The binder covered a long, largely helical surface of a CsbD family protein from Cyanophyceae. Alanine, valine and other nonpolar side chains made up much of this surface, with charged residues scattered along it. All structures and binding effects described here were predicted by computation, and none was measured.

Target sequence: MSLEGKAKATAKNLEGKAQEAIGHVTGDPVDQHEGKAKQSEAKVRHSAENLKEKAQNFAEGVQTRVEAAAKNVAGKIEEAVGEATDDPTKVAKGRMKQTEADALNAAEDIRR

Starting binder sequence: SKKLKKKAKRLLRKAKKLIDEILEDIDLDDIAEEIGGNEKALKKIEKAVDELEDARKDLTKEGKEFMKEIANQ

This is the structural model for those sequences.
Amino acid sequence: MSLEGKAKATAKNLEGKAQEAIGHVTGDPVDQHEGKAKQSEAKVRHSAENLKEKAQNFAEGVQTRVEAAAKNVAGKIEEAVGEATDDPTKVAKGRMKQTEADALNAAEDIRR
Amino acid sequence: SKKLKKKAKRLLRKAKKLIDEILEDIDLDDIAEEIGGNEKALKKIEKAVDELEDARKDLTKEGKEFMKEIANQ
């Protein structure tokens, strides 16, 4: 019923849906193989591995940015409510979520 | 590949739908009741919602750039 509970549940649901979406992208016929990309002599294999890597990076970026956005909004709302209700524990939890969102975005900026 | 482009569009649609679900779950009337009409806190919350809406728009931009990148394949 609380906004905190709704935000947390939605963020968890979002992580699950993002993982499902990643599975759909990585399930593309481009590449179903396990393991490391082989240092292949075949041009076609190199092109497929390059496209797979680009698709994986895009899907991971989408997942990370959505998770960061969800944590950021949830944290800012929690912080504002905590400030308005004089609840320092809620303020601290909201700030922690914002820090986590900032870390996710920073890691994605570097990964790119 | 046209198949990869189609899957990327589906991923983006799912991601934006997830953000829309979060937006729908933010009940400003319940929040206003909880904070007792604190206008300053409500404005901070509205700005946070605006940031989430901006993130949704950024996904569209990133998706267009990705599709352009793979079209050069």
């Amino acid at each position: 019923m609380s906004l905190e509970g709704k935000a947390k549940a939605t963020a968890k649901n979002l992580e699950g849906k993002a993982q499902e979406a990643i599975g759909h992208v990585t399930g593309d016929p481009v590449d179903q193989h396990e393991g490391k990309a082989k240092q292949s002599e075949a041009k076609v294999r190199h092109s497929a591995e390059n496209l797979k890597e680009k698709a994986q990076n895009f899907a991971e970026g989408v997942q990370t940015r959505v998770e960061a956005a969800a944590k950021n909004v949830a944290g800012k709302i929690e912080e504002a409510v905590g400030e308005a209700t004089d609840d320092p524990t809620k303020v601290a939890k909201g700030r922690m979520k914002q820090t986590e969102a900032d870390a996710l975005n920073a890691a994605e900026d570097i990964r790119r | 590949s046209k198949k990869l482009k189609k899957k990327a569009k589906r991923l983006l649609r799912k991601a934006k739908k997830l953000i829309d679900e979060i937006l729908e779950d933010i009940d400003l009337d319940d929040i206003a009741e909880e904070i007792g009409g604190n206008e300053k806190a409500l404005k901070k919350i509205e700005k946070a919602v605006d940031e989430l809406e901006d993130a949704r728009k950024d996904l569209t931009k990133e998706g267009k750039e990705f599709m352009k990148e793979i079209a050069n394949q």

This 73-residue, three-helix minibinder was the first reference. Each design was made from the current reference and compared with it.

## Design 1

Under Lys3His + Glu34Pro + Leu59Trp, interaction with the target was predicted to be strongly disfavoured. Binder Lys3 had grazed target Asp28, while Glu34 and Leu59 had rested on target Val81 and Val62, respectively. No reliable pose emerged. Proline may have disrupted the second helix, or tryptophan crowded the interface, but their effects could not be separated.

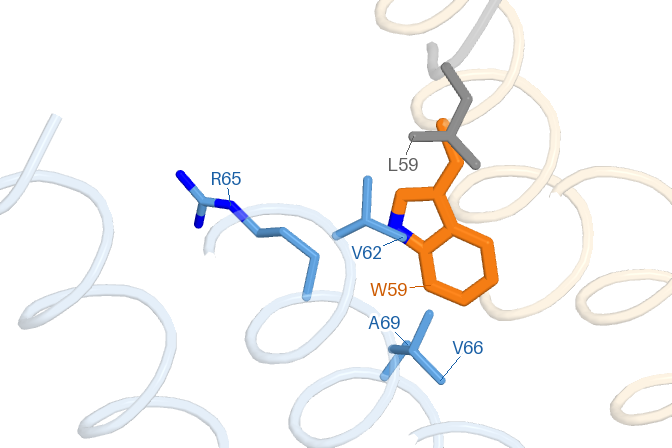
Leu59Trp, with the old side chain in gray, the new one in orange, and target Val62, Arg65, Val66 and Ala69 in blue. Throughout, dashed lines are the polar contacts of just the one model drawn; only those that persist from model to model count as bonds in the text.

## Design 2

The Ile31Leu variant was predicted to engage the target more strongly than the reference did. In the binder's second helix, isoleucine had packed against target Leu3, whereas leucine lightly touched target Thr10, Ile77 and Val81. Binder Asp25 gained a hydrogen bond to target Asn13 and a salt bridge to target Lys17. Binder Leu18 shifted from target Leu14 to Ala21, and binder Ile22 left target Thr10.

Leucine branches farther from the backbone and suits a helix better, which may have let the neighbouring residues settle more favourably. This design became the reference.

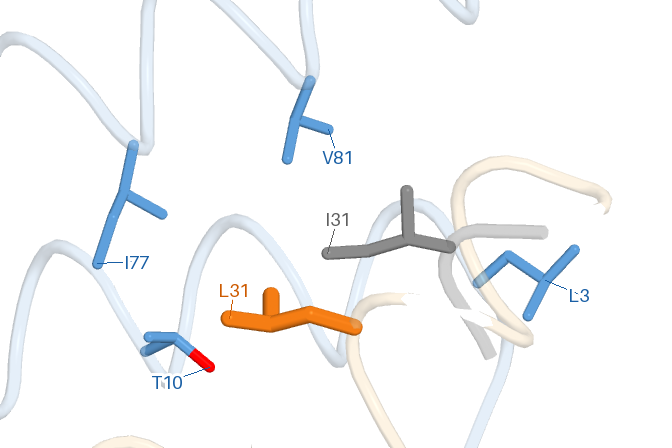
Ile31Leu with target Leu3, Thr10, Ile77 and Val81.

## Design 3

With Ala41Val, recognition of the target was expected to deteriorate sharply. Alanine, early in the binder's third helix, had packed against target Ala80, and the variant could not be placed with confidence. Facing alanines allow helices to approach closely, so valine's two extra methyl groups probably lacked room.

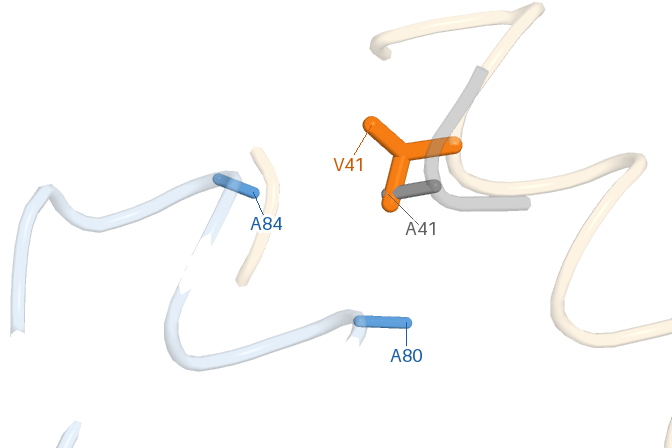
Ala41Val, laid onto the reference pose, with target Ala80 and Ala84.

## Design 4

The Ala8Ser + Glu21Asn + Ile35Thr variant looked, as modelled, like a better binder than the reference. In the first helix, Ser8 kept a glancing contact with target Phe58, and Asn21 gave up a faint one with target Lys17. In the second, Thr35, branched like isoleucine but smaller and more polar, still packed against target Val81 and Ala84.

Binder Ile22, Glu34 and Lys44 gained packing on target Ala70, Val81 and Ala80, respectively. Binder Asp25 lost its recently formed polar contacts, and binder Leu18 left target Ala21. No single substitution could be credited, and all three were carried forward in the new reference.

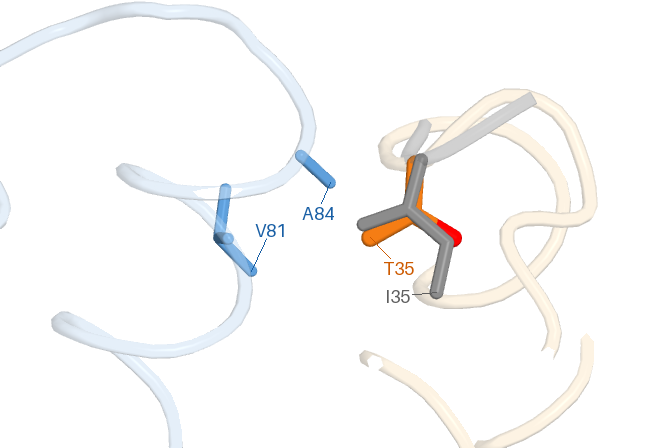
Ile35Thr, with the old binder laid onto the new pose, beside target Val81 and Ala84.

## Design 5

The binder was changed by Phe66Lys, and predicted binding was impaired. The ring, on the third helix, had lain against target Lys54, Ala55 and Phe58. Lysine kept only the last of these and brought a positive charge near target Arg112. Binder Glu69 lost its salt bridge to target Lys54, and binder Ile70 its packing on target Leu51. Lost nonpolar contact and charge repulsion probably outweighed new packing by binder Leu59 and Met67.

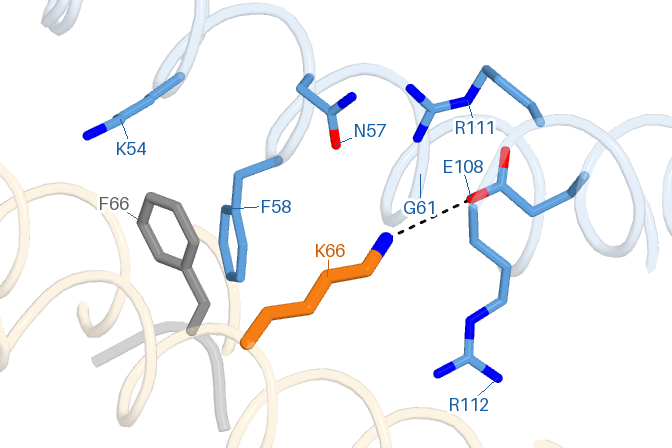
Phe66Lys with target residues including Lys54, Phe58, Glu108 and Arg112.

## Design 6

Under Val49Ile, the computed interaction was essentially unaffected. Both side chains only brushed target Val73 from the binder's third helix, so the added carbon found no new partner. Valine was kept.

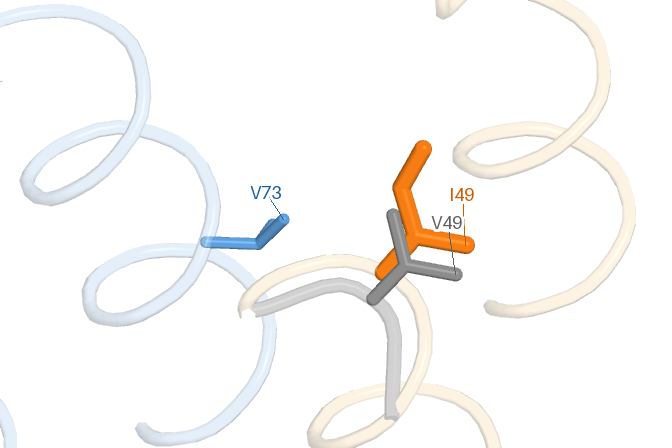
Val49Ile beside target Val73.

## Design 7

The Lys3Asn variant was predicted to engage the target about as strongly as the reference did. Neither residue, near the binder's amino terminus, held a lasting contact, suggesting that this charge mattered little. The reference stood.

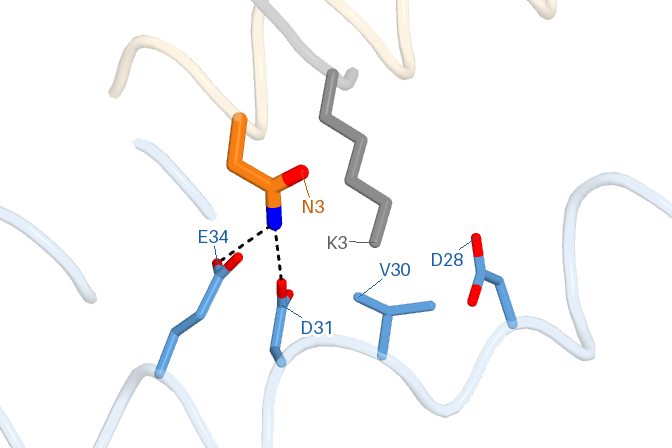
Lys3Asn with target Asp28, Val30, Asp31 and Glu34.

## Design 8

Once Leu59Phe was made, predicted recognition deteriorated greatly. Leucine had packed from the third helix onto target Val62. The ring lay instead against target Arg65 and Val66, and binder Ala48 lost contact with target Val73. The site seemed to suit leucine's size and shape, and a rigid ring may have disturbed packing farther along the helix.

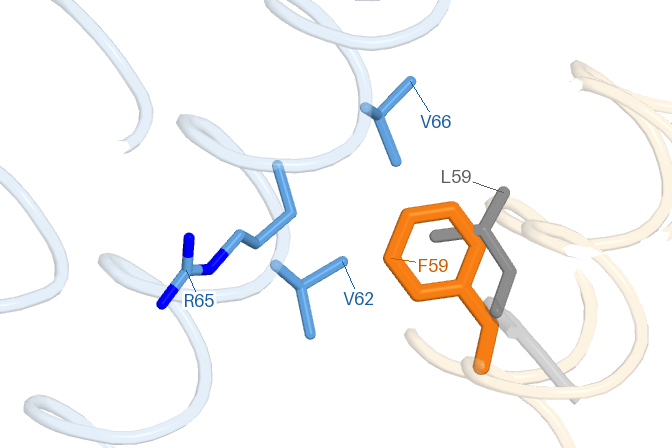
Leu59Phe with target Val62, Arg65 and Val66.

## Design 9

In the model, Asn38Ser looked like neither a better nor a worse binder than the reference. Asparagine, in the loop before the third helix, had packed against target Ala84, which the shorter serine scarcely reached. That contact appeared to contribute little, and the substitution was not kept.

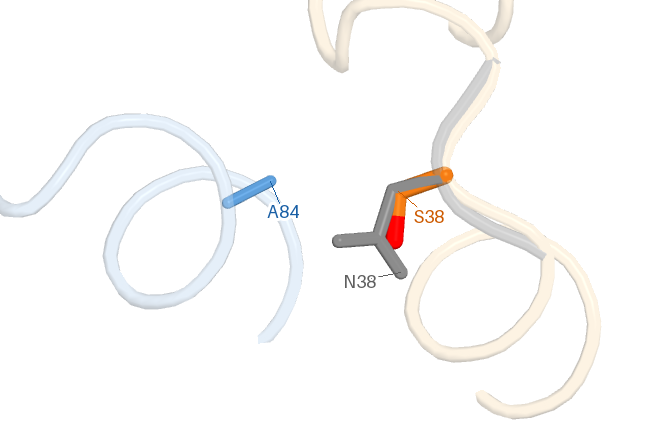
Asn38Ser, with the old binder laid onto the new pose, beside target Ala84.

## Design 10

The binder received Ile26Tyr + Ala41Ile + Glu69Thr, and severe impairment was predicted. Ile26, in a loop, had packed on target Ile77, Ala41 had met target Ala80, and Glu69 had paired with target Lys54. No dependable complex was obtained. Crowding at binder position 41 would agree with Design 3, although the other substitutions may have contributed.

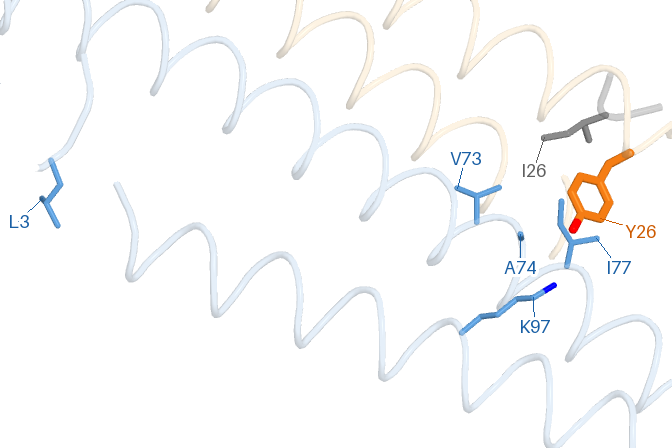
Ile26Tyr with target Leu3, Val73, Ala74, Ile77 and Lys97.

## Design 11

Under Leu18Lys + Lys44Arg + Ala55Val, the predicted interaction stayed about the same. Binder position 18 traded target Leu14 for Val66, presumably using lysine's hydrocarbon stem. Arg44 bridged to target Glu79 as well as Glu83 but left target Ala80. Val55 packed more fully on target Ala69, while binder Ala48 lost target Val73. Gains and losses may have cancelled, and the reference was retained.

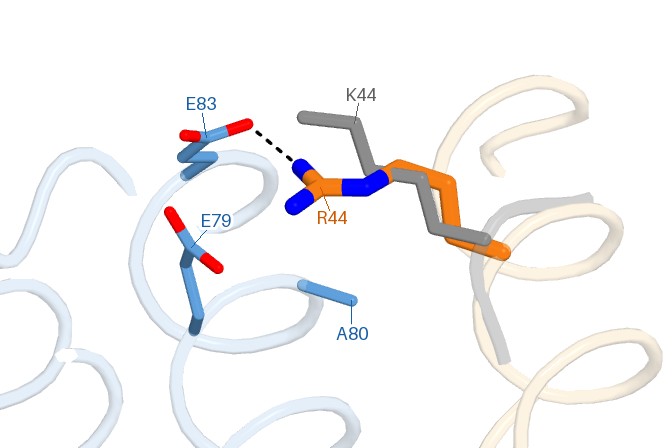
Lys44Arg with target Glu79, Ala80 and Glu83.

## Design 12

The Leu11Val + Leu18Lys + Lys44Arg variant engaged the target, by computation, about as strongly as the reference did. The shorter Val11 kept target Ala59 and Val62 but lost target Ala21 and Phe58. Lys18 again met target Val66, Arg44 preserved lysine's contacts, and binder Gln73 gained a hydrogen bond to target Lys54. Reduced packing from the first helix seemed tolerable in this combination, which was not adopted.

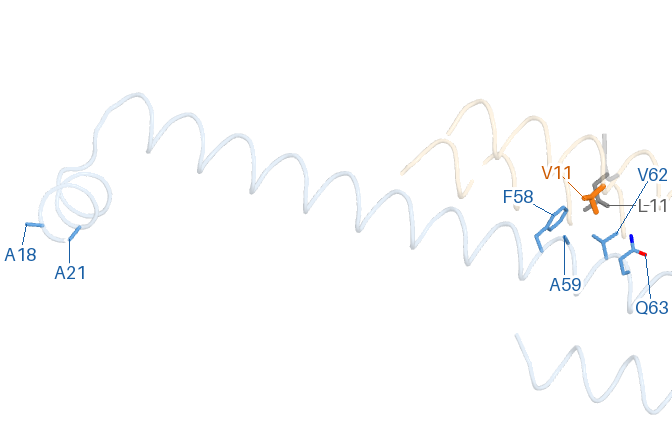
Leu11Val with target residues including Ala21, Phe58, Ala59 and Val62.

## Design 13

With Ala15Trp + Ile26Trp + Asn38Phe, recognition was expected to deteriorate severely. Ala15 had lightly touched target Val62 and Val66, and the two loop residues had packed on target Ile77 and Ala84. The variant had no trustworthy pose. Three large rings may have obstructed the close approach of the helices, but none could be blamed alone.

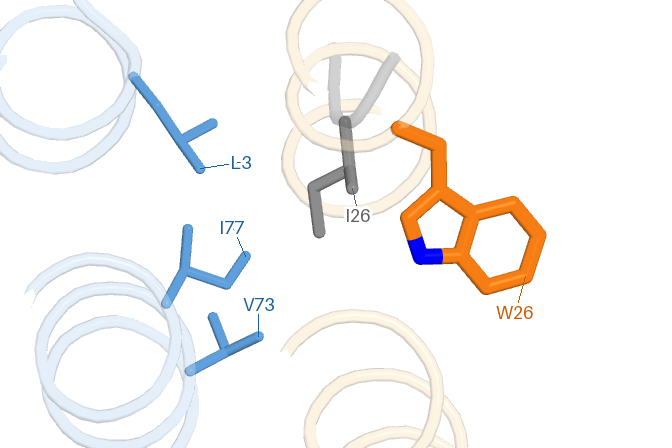
Ile26Trp, laid onto the reference pose, with target Leu3, Val73 and Ile77.

## Design 14

The modelled Met67Ile variant looked no better and no worse than the reference. Neither side chain at this third-helix position made steady contact with the target, consistent with a neutral exchange of nonpolar residues. Methionine stayed.

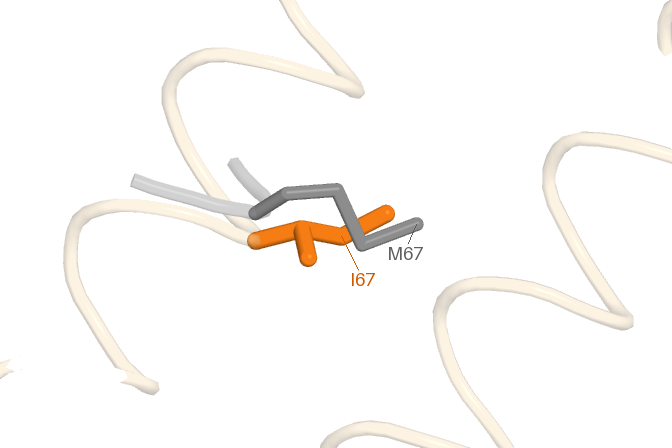
Met67Ile, with no target residue near enough to be drawn.

## Design 15

The binder was changed by Lys7Arg, with no net effect on predicted binding. Lysine, in the first helix, had packed against target Asp28 and formed a salt bridge with it. Arginine kept the charge but had no consistent partner. The contacts did not explain why the loss was tolerated, and lysine was retained.

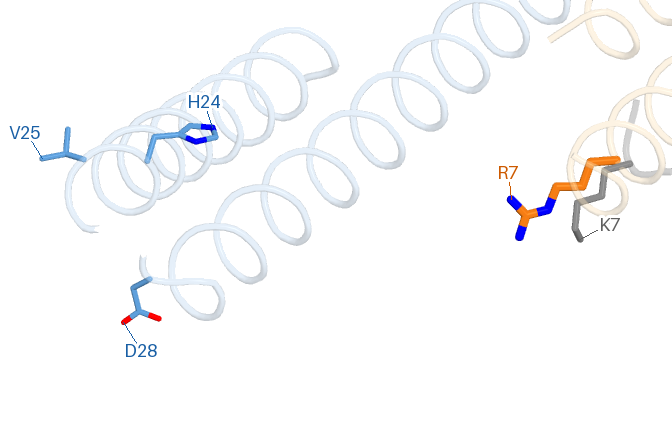
Lys7Arg with target His24, Val25 and Asp28.

## Design 16

Under Leu4Phe + Leu18Ile + Ala41Leu, interaction was computed to be heavily disfavoured. Leu4 had rested on target Leu51 and Ala55, Leu18 on target Leu14, and Ala41 on target Ala80. The variant's placement was too uncertain to assign contacts. Enlargement of binder position 41 was again a plausible cause, though the ring at position 4 was never tested alone.

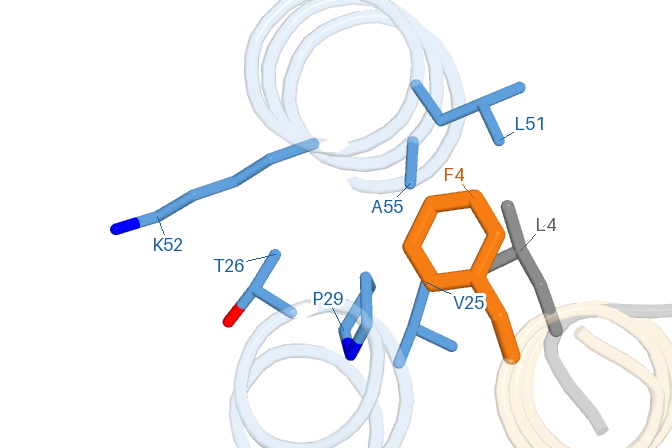
Leu4Phe, laid onto the reference pose, with target residues including Val25, Leu51 and Ala55.

## Design 17

When Leu18Ile was made alone, predicted recognition continued almost unaltered. The side chain moved from target Leu14 to target Ala18, Ala21 and Val66. Binder Lys14 gained packing on target Val25 and binder Asp25 a salt bridge to target Lys17, while binder Glu51 lost packing on target Lys76. The substitution was not kept, but its neutrality suggested that it had not driven the loss in Design 16.

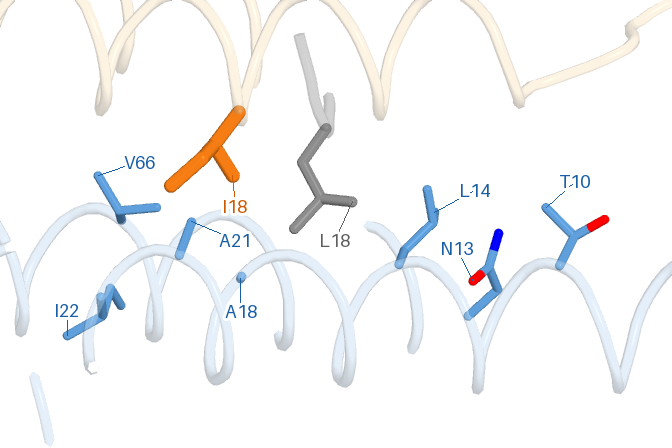
Leu18Ile with target residues including Leu14, Ala18, Ala21 and Val66.

## Design 18

The Leu11Ile + Ala15Tyr + Leu59Glu variant looked, in prediction, like a far worse binder than the reference. All three original residues had contacted target Val62, the alanine only faintly, and no convincing pose remained. Tyrosine may have overfilled a narrow space, or glutamate placed a charge against nonpolar surface, but neither effect was isolated.

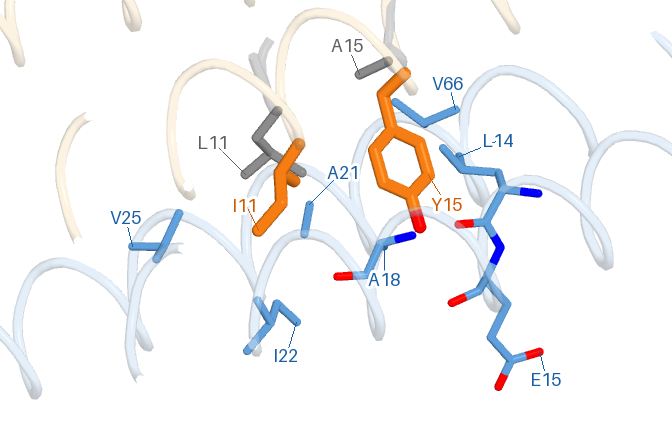
Leu11Ile + Ala15Tyr, laid onto the reference pose, with target residues including Leu14, Ala18, Ala21 and Val66.

## Design 19

The binder was changed by Lys3Ala + Ile22Pro + Gly63Met, and a large impairment of predicted binding followed. Lys3 had lacked a steady partner, Ile22 had packed on target Thr10 and Ala70, and Gly63 had just reached target Phe58. No bound arrangement could be trusted. Proline may have broken the first helix, and methionine may not have fitted where glycine lay.

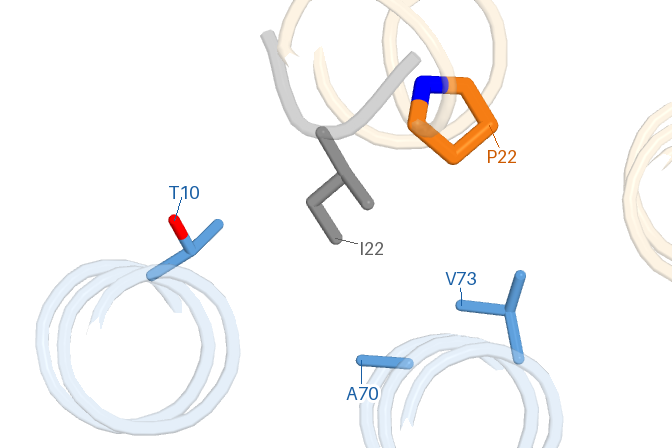
Ile22Pro, laid onto the reference pose, with target Thr10, Ala70 and Val73.

## The final binder

Design 4 was the best overall, with predicted binding far better than that of the starting binder. It carried Ala8Ser + Glu21Asn + Ile31Leu + Ile35Thr.

Final sequence: SKKLKKKSKRLLRKAKKLIDNILEDIDLDDLAEETGGNEKALKKIEKAVDELEDARKDLTKEGKEFMKEIANQ

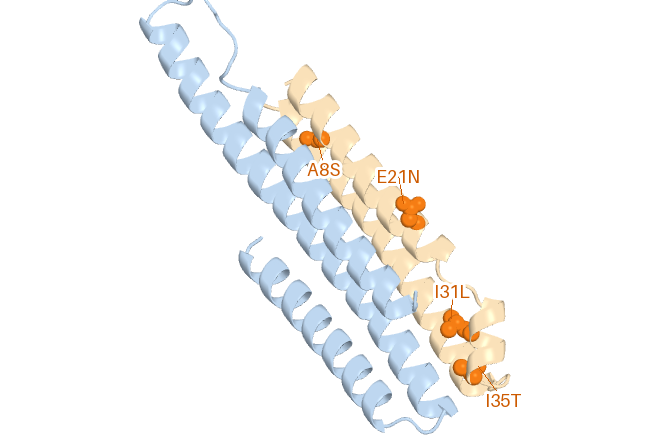
The final complex, with the target in pale blue, the binder in pale orange, and side chains that differ from the start as orange spheres.

The predictions favoured a closely fitted, mostly aliphatic face against this target. Binder Leu4, Leu11, Leu12, Leu59, Phe66 and Ile70 covered the target from Leu51 to Val62. Binder Ile22, Ile26, Leu31, Thr35, Ala41, Ile45, Ala48 and Leu52 followed it from Ala69 to Ala84. Alongside them, binder Lys44, Glu51, Glu62 and Glu69 paired with target Glu83, Lys76, Arg112 and Lys54, respectively.

Single substitutions gave the clearest predicted preferences in the binder: leucine over isoleucine at 31, alanine over valine at 41, leucine over phenylalanine at 59, and phenylalanine over lysine at 66. Positions 3, 7, 18, 38, 49 and 67 accepted modest changes without benefit. Above all, the predictions favoured keeping position 41 small, 59 aliphatic and 66 large and nonpolar. Less certainly, because the evidence came from combined substitutions, they favoured avoiding proline within the helices and large rings at positions 15 and 26.